The target was a DUF3168 domain-containing protein from Comamonadaceae.

Target sequence: MNYFAVCDNISAILAARVTALRAVTAEQAATHKSAPSGATAVVCFAGEQVIEVISEDAYSAEQTYAVVLMCRGATASGRDDGALVYGIIRALSGSRPLPEERGFLAYSGCDSDFEDNARYYTLTFKIKRMQTIL

Starting minibinder sequence: MRSSERSGRGARSRRELRRIQRRMVRLYDEMHDVTEAIKRSSDPEEQERLERRLEELQAEYGQAEEDYALEQLRQRL

Computed backbone of the complex, before any changes:
Amino acid sequence: MNYFAVCDNISAILAARVTALRAVTAEQAATHKSAPSGATAVVCFAGEQVIEVISEDAYSAEQTYAVVLMCRGATASGRDDGALVYGIIRALSGSRPLPEERGFLAYSGCDSDFEDNARYYTLTFKIKRMQTIL
Amino acid sequence: MRSSERSGRGARSRRELRRIQRRMVRLYDEMHDVTEAIKRSSDPEEQERLERRLEELQAEYGQAEEDYALEQLRQRL
Repeated sequence: MNYFAVCDNISAILAARVTALRAVTAEQAATHKSAPSGATAVVCFAGEQVIEVISEDAYSAEQTYAVVLMCRGATASGRDDGALVYGIIRALSGSRPLPEERGFLAYSGCDSDFEDNARYYTLTFKIKRMQTIL
Repeated sequence: MRSSERSGRGARSRRELRRIQRRMVRLYDEMHDVTEAIKRSSDPEEQERLERRLEELQAEYGQAEEDYALEQLRQRL
């Protein structure tokens, strides 16, 4: 199972559960159904750390996934952004993006940035998985 | 950095990844706006200009995805 499939499933969970998002995509996927209004997000794979080597062909790892949220609007307050950020955390924390695996997403942090009159939030989620090397 | 424990270039590398991530979401947001504008337009010349703009944005988004993948690889090397 590659990390692009996890990104796709995360984006699907967000699209279903966070109605304030006007558009959500995963990296590697440029097309999207139109959303009515709200902020835009992209889901990215953000890293992997090996926990334990199991065999020549397998290891357990902690994978990190990022939800990159962009909020734009002349009068939007930080409270509106905070509700959206919390909504994303609620939608993903404890969720199982791979239904045949026991691993679940755990929220691990949020960084914010401001650039070109847009507010960006990078939310990170971690999940433990067993990977096979083939 | 406070999060630089992973490598000697961890803080700089993480800033670069985040910069590319922000570019991806900005491009995707603009692609969404252009797509909606195409749907609302009734002027064939405007539709053609918007469709060309959308193609440009799709190419820029694809480049940003490639830049992200390359930057992730560079950090492993």

All structures and binding outcomes described here came from computational prediction, not from measurement.

The first step was D29->S + Y68->N. On the binder's first helix, D29 formed salt bridges with target R22 and R72, hydrogen-bonded to T40 and touched M70. On the second helix, Y68 lay against target C44 and hydrogen-bonded to the F45 backbone. The pair was predicted to be very harmful, and the starting sequence remained the working design. No reliable complex emerged, perhaps because both helices gave up an attachment at once.

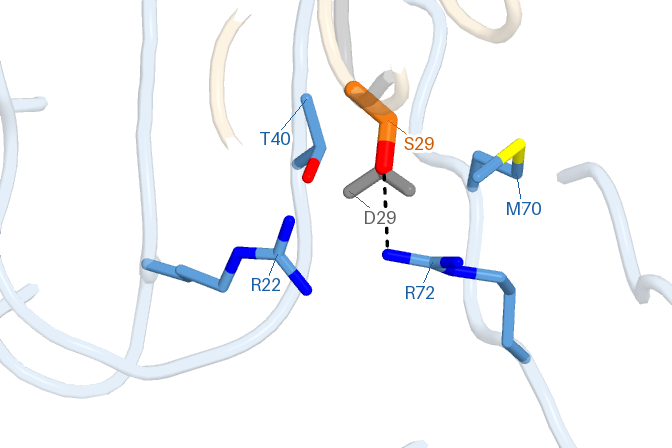
D29->S beside target R22, T40, M70 and R72, with the old side chain in gray, the new one in orange and target residues in blue. Only one of the repeated predictions is pictured each time, with dashes for its possible hydrogen bonds; the text follows the consensus of the predictions, so the two can differ.

Next came R22->H + R26->E, both on the first helix. Binder R22 rested on target D113 and Y120 and formed salt bridges with D113 and E115, while R26 touched M70. The swaps were predicted to be harmless but brought no clear gain and were not kept. Histidine preserved the packing without the salt bridges, and E26 hydrogen-bonded to target Y120 while approaching the similarly charged E115. New interactions, including a bridge from binder R18 to target D113, may have offset the losses.

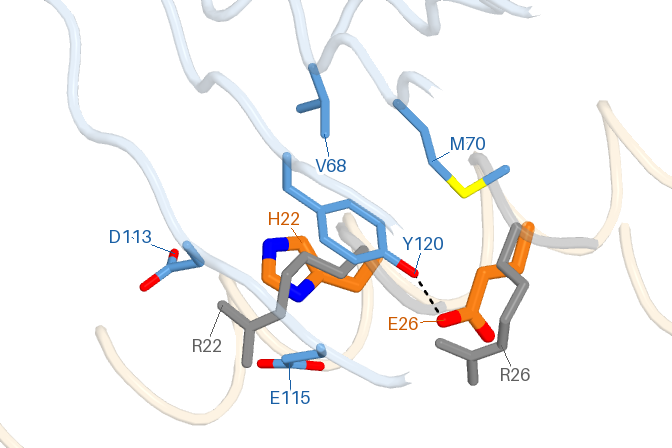
R22->H + R26->E near target M70, D113, E115 and Y120.

The third step combined Y28->Q + Y61->S + E65->T. Binder Y28, on the first helix, covered the target strand residues A23, V24, T25, T40 and V42. On the second helix, Y61 grazed target T25 and V42, and E65 had no lasting partner. This set was expected to reduce affinity sharply and was dropped. The binder found no dependable placement. Losing the ring at 28 was the likeliest cause, since a flexible, polar glutamine covers such a surface poorly.

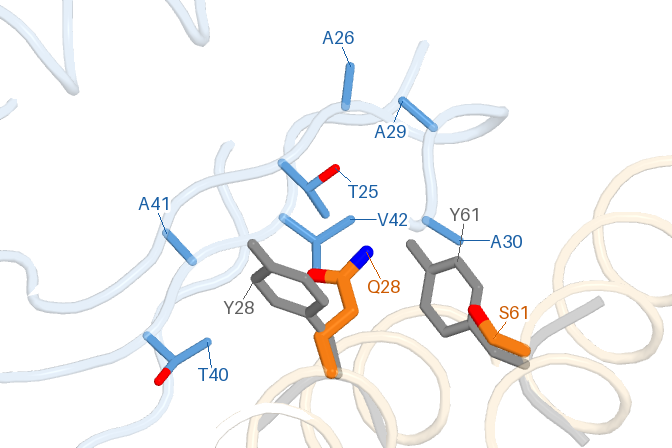
Y28->Q + Y61->S, overlaid on the earlier pose, near target T25, T40 and V42.

V25->S + D33->S changed two first-helix residues. Binder V25 nestled among target T40, A41, V42, V68, M70 and Y120, and D33 paired with target R22 and R72. The prediction was severely damaging, and neither swap was retained. With no trustworthy complex to inspect, the cause could have been a hydroxyl in a largely nonpolar hollow, the missing acid, or both.

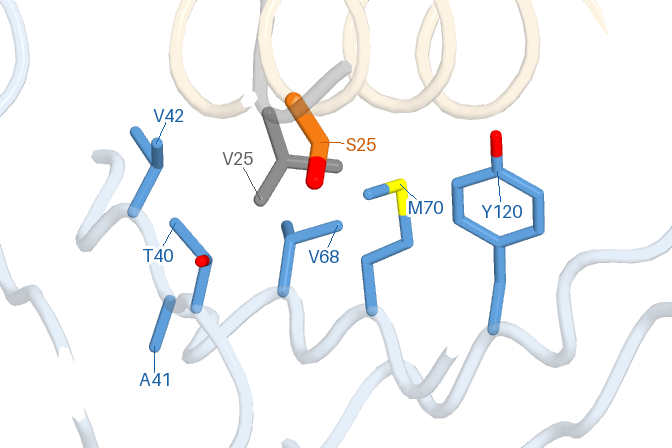
V25->S, overlaid on the earlier pose, among target V42, V68, M70 and Y120.

In R18->F + Q72->V, the swaps fell at opposite edges of the interface. Binder R18, on the first helix, formed a salt bridge with target D111, and Q72, on the second, hydrogen-bonded to the target F45 backbone. Together they were expected to hurt badly and were discarded. The binding arrangement became uncertain. Neither new side chain could reproduce the old polar interaction, and valine also suits helices poorly.

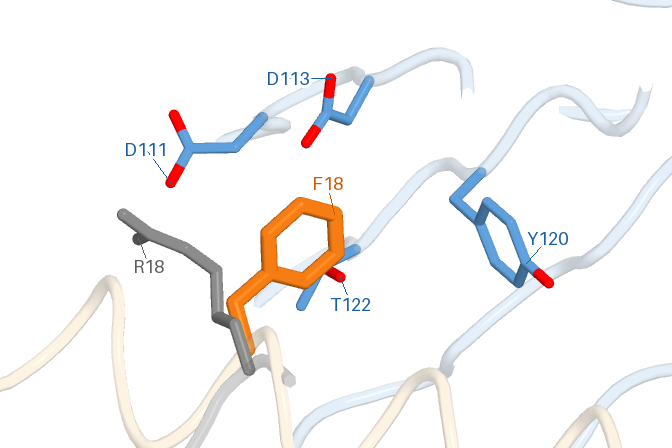
R18->F near target D111, D113, Y120 and T122.

The sixth step, V25->A + Y28->D, altered the binder valine beside target V42, V68 and M70 and the tyrosine over A23 to T25. It was predicted to be highly damaging and was set aside. No credible pose remained. Aspartate probably did much of the harm by replacing a broad ring with a small charged group that is costly to bury, although it was not tested alone.

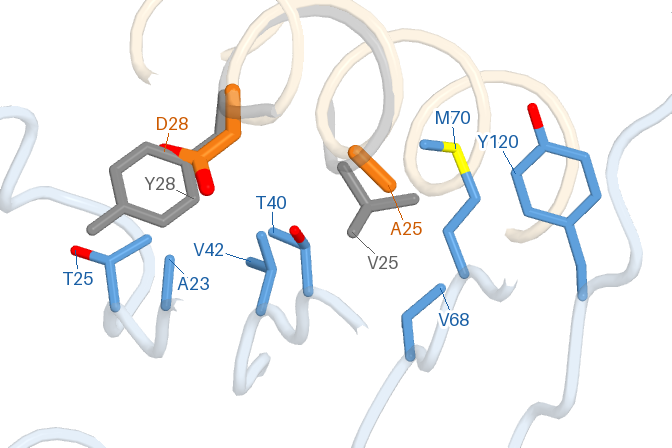
V25->A + Y28->D, overlaid on the earlier pose, near target A23, T25, V42 and M70.

R18->E + Y28->N + Q72->E followed. These binder residues had respectively paired with target D111, covered the patch around V24 and V42, and bonded to the F45 backbone. A large drop in affinity was expected, so the working design stood. The complex could not be placed reliably. Charge reversal beside target D111 and another small polar residue at 28 were both plausible causes.

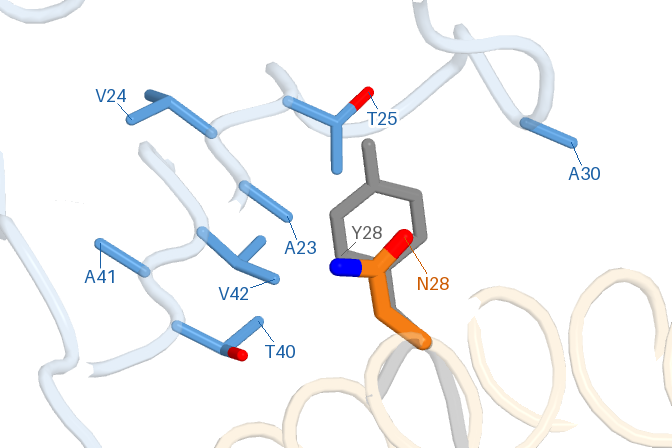
Y28->N, overlaid on the earlier pose, near target A23, V24, T25 and V42.

The eighth step was Y28->H + D33->P + E65->S, replacing the binder's tyrosine over the target strands, its acid beside target R22 and R72, and a glutamate without stable contacts. The combination was predicted to be very harmful and was rejected. It gave no convincing complex. Histidine offers a smaller, more polar ring, while proline removed a charge and may have distorted the first helix.

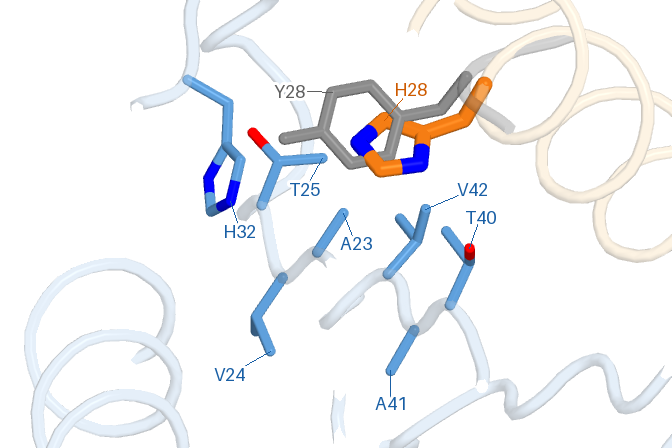
Y28->H, overlaid on the earlier pose, near target A23, T25, T40 and V42.

D29->S + Q72->L replaced the binder aspartate engaged with target R22, T40, M70 and R72 and the glutamine bonded to the F45 backbone. This pair was predicted to be helpful and entered the working design. Serine still touched target T40 and hydrogen-bonded to R72, while leucine settled against A46, although binder R26 lost touch with M70. Nonpolar packing may have repaid the lost polar interactions. Because D29->S also appeared in the first step, Y68->N now looked the likelier source of that loss.

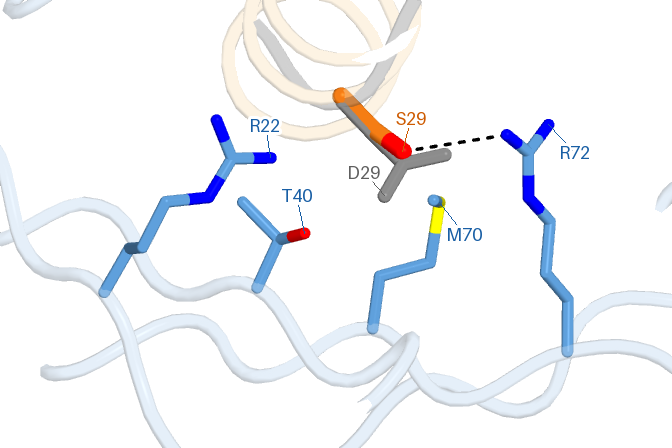
D29->S near target R22, T40, M70 and R72.

The tenth step made H32->V + E36->D + Q75->L. In the working design, binder H32 leaned on target R22, while E36, a turn farther along, and Q75, on the second helix, lacked regular partners. The swaps were expected to enhance affinity, and all were carried forward. Valine touched both target R22 and A23, D36 formed a salt bridge with R22, and binder R26 regained M70. L75 stayed clear of the target. A better fit around the target arginine probably accounted for the gain, though no single swap could be credited.

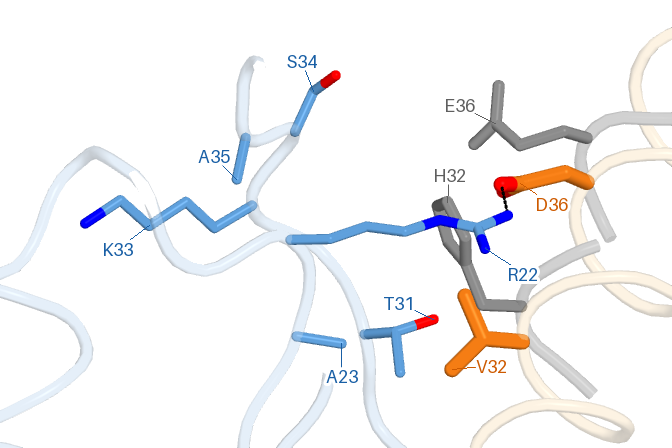
H32->V + E36->D near target R22, A23 and A35.

Q21->I + S29->T placed branched side chains on the first helix, where binder Q21 had touched target V68 and S29 had touched T40. The pair was expected to hurt greatly and was not adopted. Isoleucine reached target C44 as well as V68, and threonine lay against R72, but the binder shifted. Its V25 lost target A41 and Y120, and its Y28 lost A23. Branching near the backbone may have prevented the helix from seating as before, despite new contacts elsewhere.

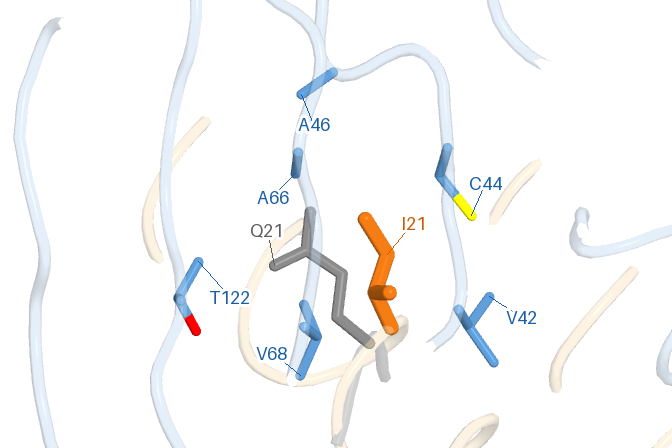
Q21->I near target V42, C44, A46 and V68.

The twelfth step, Y28->H + M31->F, changed the binder tyrosine spanning target A23 to T25, T40 and V42, plus a nearby methionine with no persistent contact. It was predicted to be damaging and was left out. Histidine held target V24, T40 and V42 but lost A23 and T25, and F31 found no partner. Binder V32 also lost target A23. The smaller, more polar ring seemed to cover this patch inadequately, even without the proline of the eighth step.

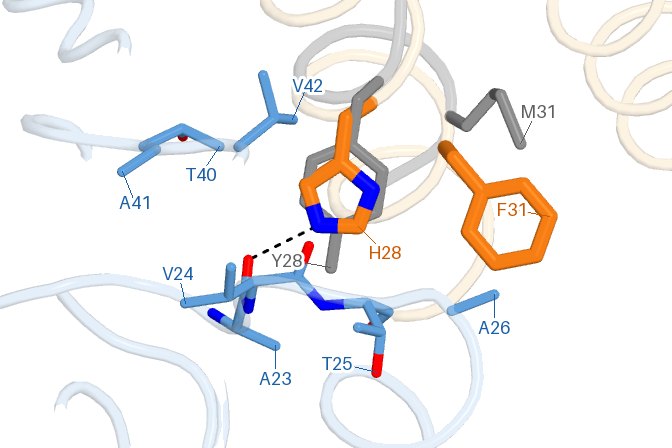
Y28->H + M31->F near target A23, V24, T25 and V42.

With S29->A + V32->L, the binder exchanged a serine touching target T40 and a valine touching R22 and A23. These swaps were predicted to be tolerated, with little net change, and the working design was retained. Alanine met target M70, while the longer leucine reached H32, A35 and P36 instead of valine's partners. One set of contacts had apparently been traded for another of similar value, and a hydroxyl at 29 seemed dispensable.

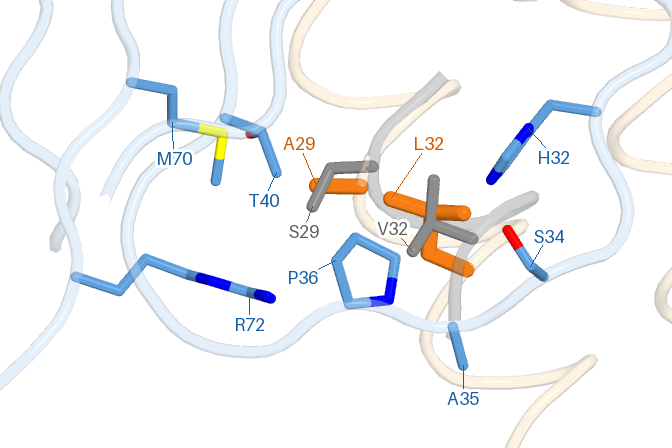
S29->A + V32->L near target H32, A35, P36 and M70.

Y28->F + A69->E removed the hydroxyl from the binder ring over target A23 to T25, T40 and V42, and added an acid at a second-helix position without regular contacts. The pair was predicted to be advantageous and joined the working design. Phenylalanine kept target A23, V24, T25 and V42, although both it and binder V25 lost T40. E69 approached target E27, a like-charge pairing that did not explain the gain. A fully nonpolar ring probably suited the patch better, consistent with the losses whenever a smaller polar residue was tried there.

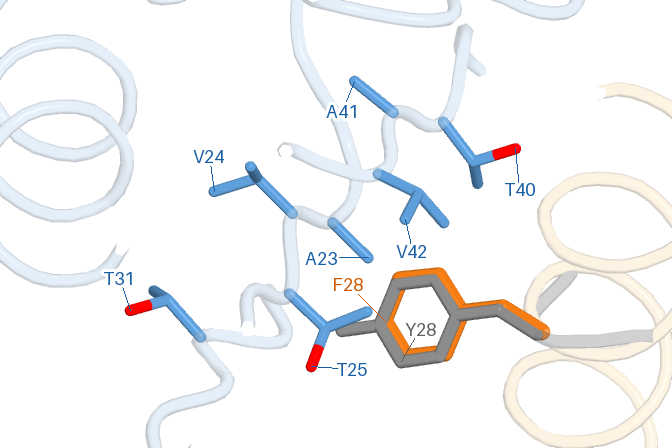
Y28->F near target A23, V24, T25 and V42.

The fifteenth step was V25->A + E55->G. Binder V25 sat among target A41, V42, V68, M70 and Y120, whereas E55, on the second helix, had no consistent contact. The pair was predicted to be harmless, but offered no advantage and was not kept. Alanine retained only target V68 and Y120, and binder S29 lost T40. Binder F28, however, gained target T40 and A41, perhaps compensating. This suggested that Y28->D had been the main problem in the sixth step.

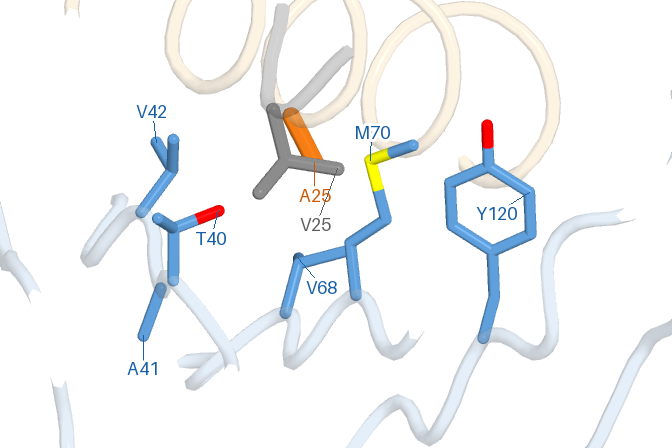
V25->A among target A41, V42, V68, M70 and Y120.

Q21->E + V25->A + Q58->K changed the binder glutamine against target V68, the same enclosed valine, and a second-helix glutamine that lacked a steady partner. Affinity was expected to fall, and the swaps were dropped. E21 still touched target V68, A25 again kept V68 and Y120, and K58 remained unengaged. Since alanine had just been tolerated, suspicion fell on the new charge against nonpolar V68, though the contacts did not settle the matter.

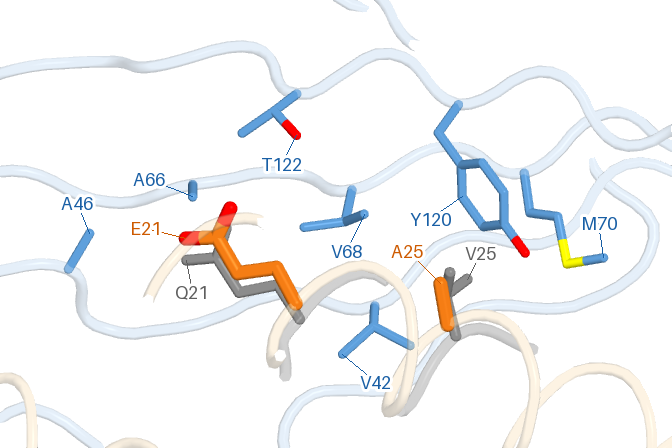
Q21->E + V25->A near target V42, A66, V68 and Y120.

V25->D + V32->W replaced the binder valine beside target V42, V68 and M70 and the one against target R22, A23 and H32. The pair was predicted to be severely harmful and was rejected. No reliable bound structure resulted. Burying an acid in the nonpolar hollow was a likely cause, and tryptophan may also have crowded the neighboring target loop.

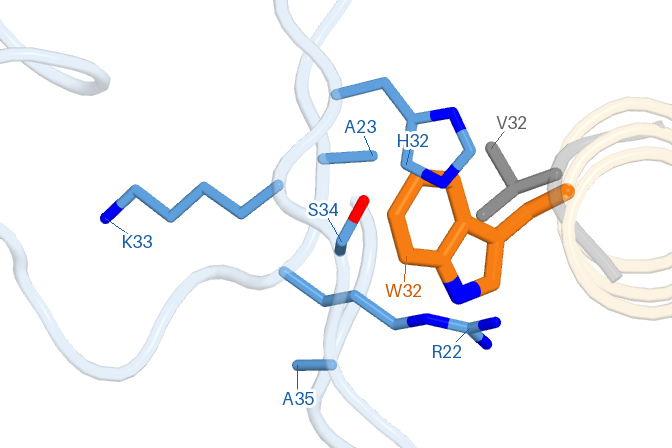
V32->W, overlaid on the earlier pose, near target R22, A23, H32 and A35.

The best design was therefore the one reached in the fourteenth step, carrying Y28->F + D29->S + H32->V + E36->D + A69->E + Q72->L + Q75->L. It was predicted to bind far better than the starting design, with a confidently modelled interface.

Final minibinder sequence: MRSSERSGRGARSRRELRRIQRRMVRLFSEMVDVTDAIKRSSDPEEQERLERRLEELQAEYGQAEEDYELELLRLRL

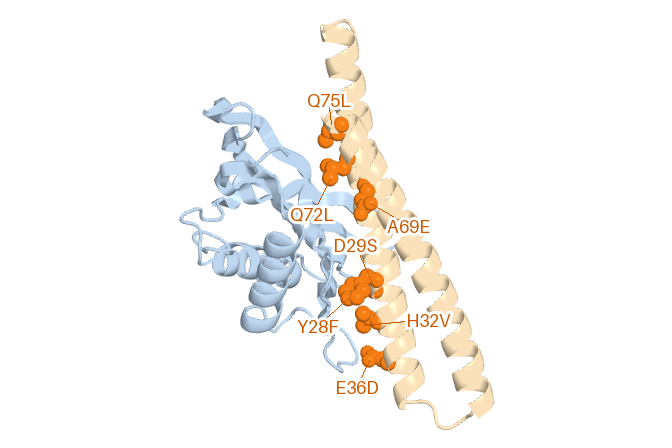
The whole final complex, with the target in pale blue, the binder in pale orange and side chains that differ from the start as orange spheres.

Overall, the predictions favored a first helix that laid nonpolar side chains across the target strands. Binder position 28 called for a large aromatic ring over target A23 to T25 and V42, with phenylalanine in the best design. Position 25 suited valine, or alanine alongside F28, near target V68 and Y120. Position 29 accepted serine or alanine, position 32 valine or leucine, and position 21 fared best as glutamine.

Complementary charges flanked this core. Binder D33 and D36 faced target R22, with D33 also reaching R72, while binder R18 and R22 met the acidic stretch of target D111, D113 and E115, although the arginine at 22 appeared replaceable. On the second helix, the predictions favored keeping Y68 against target C44 and F45, with leucine at 72 against F45 and A46.

The predictions argued against smaller polar residues at binder position 28, serine or aspartate at 25, and loss of the tyrosine at 68. They also cautioned against removing the charges at 18 or 33, glutamate at 21, tryptophan at 32, and isoleucine at 21 combined with threonine at 29. Because every swap was made alongside others, these preferences remained inferences.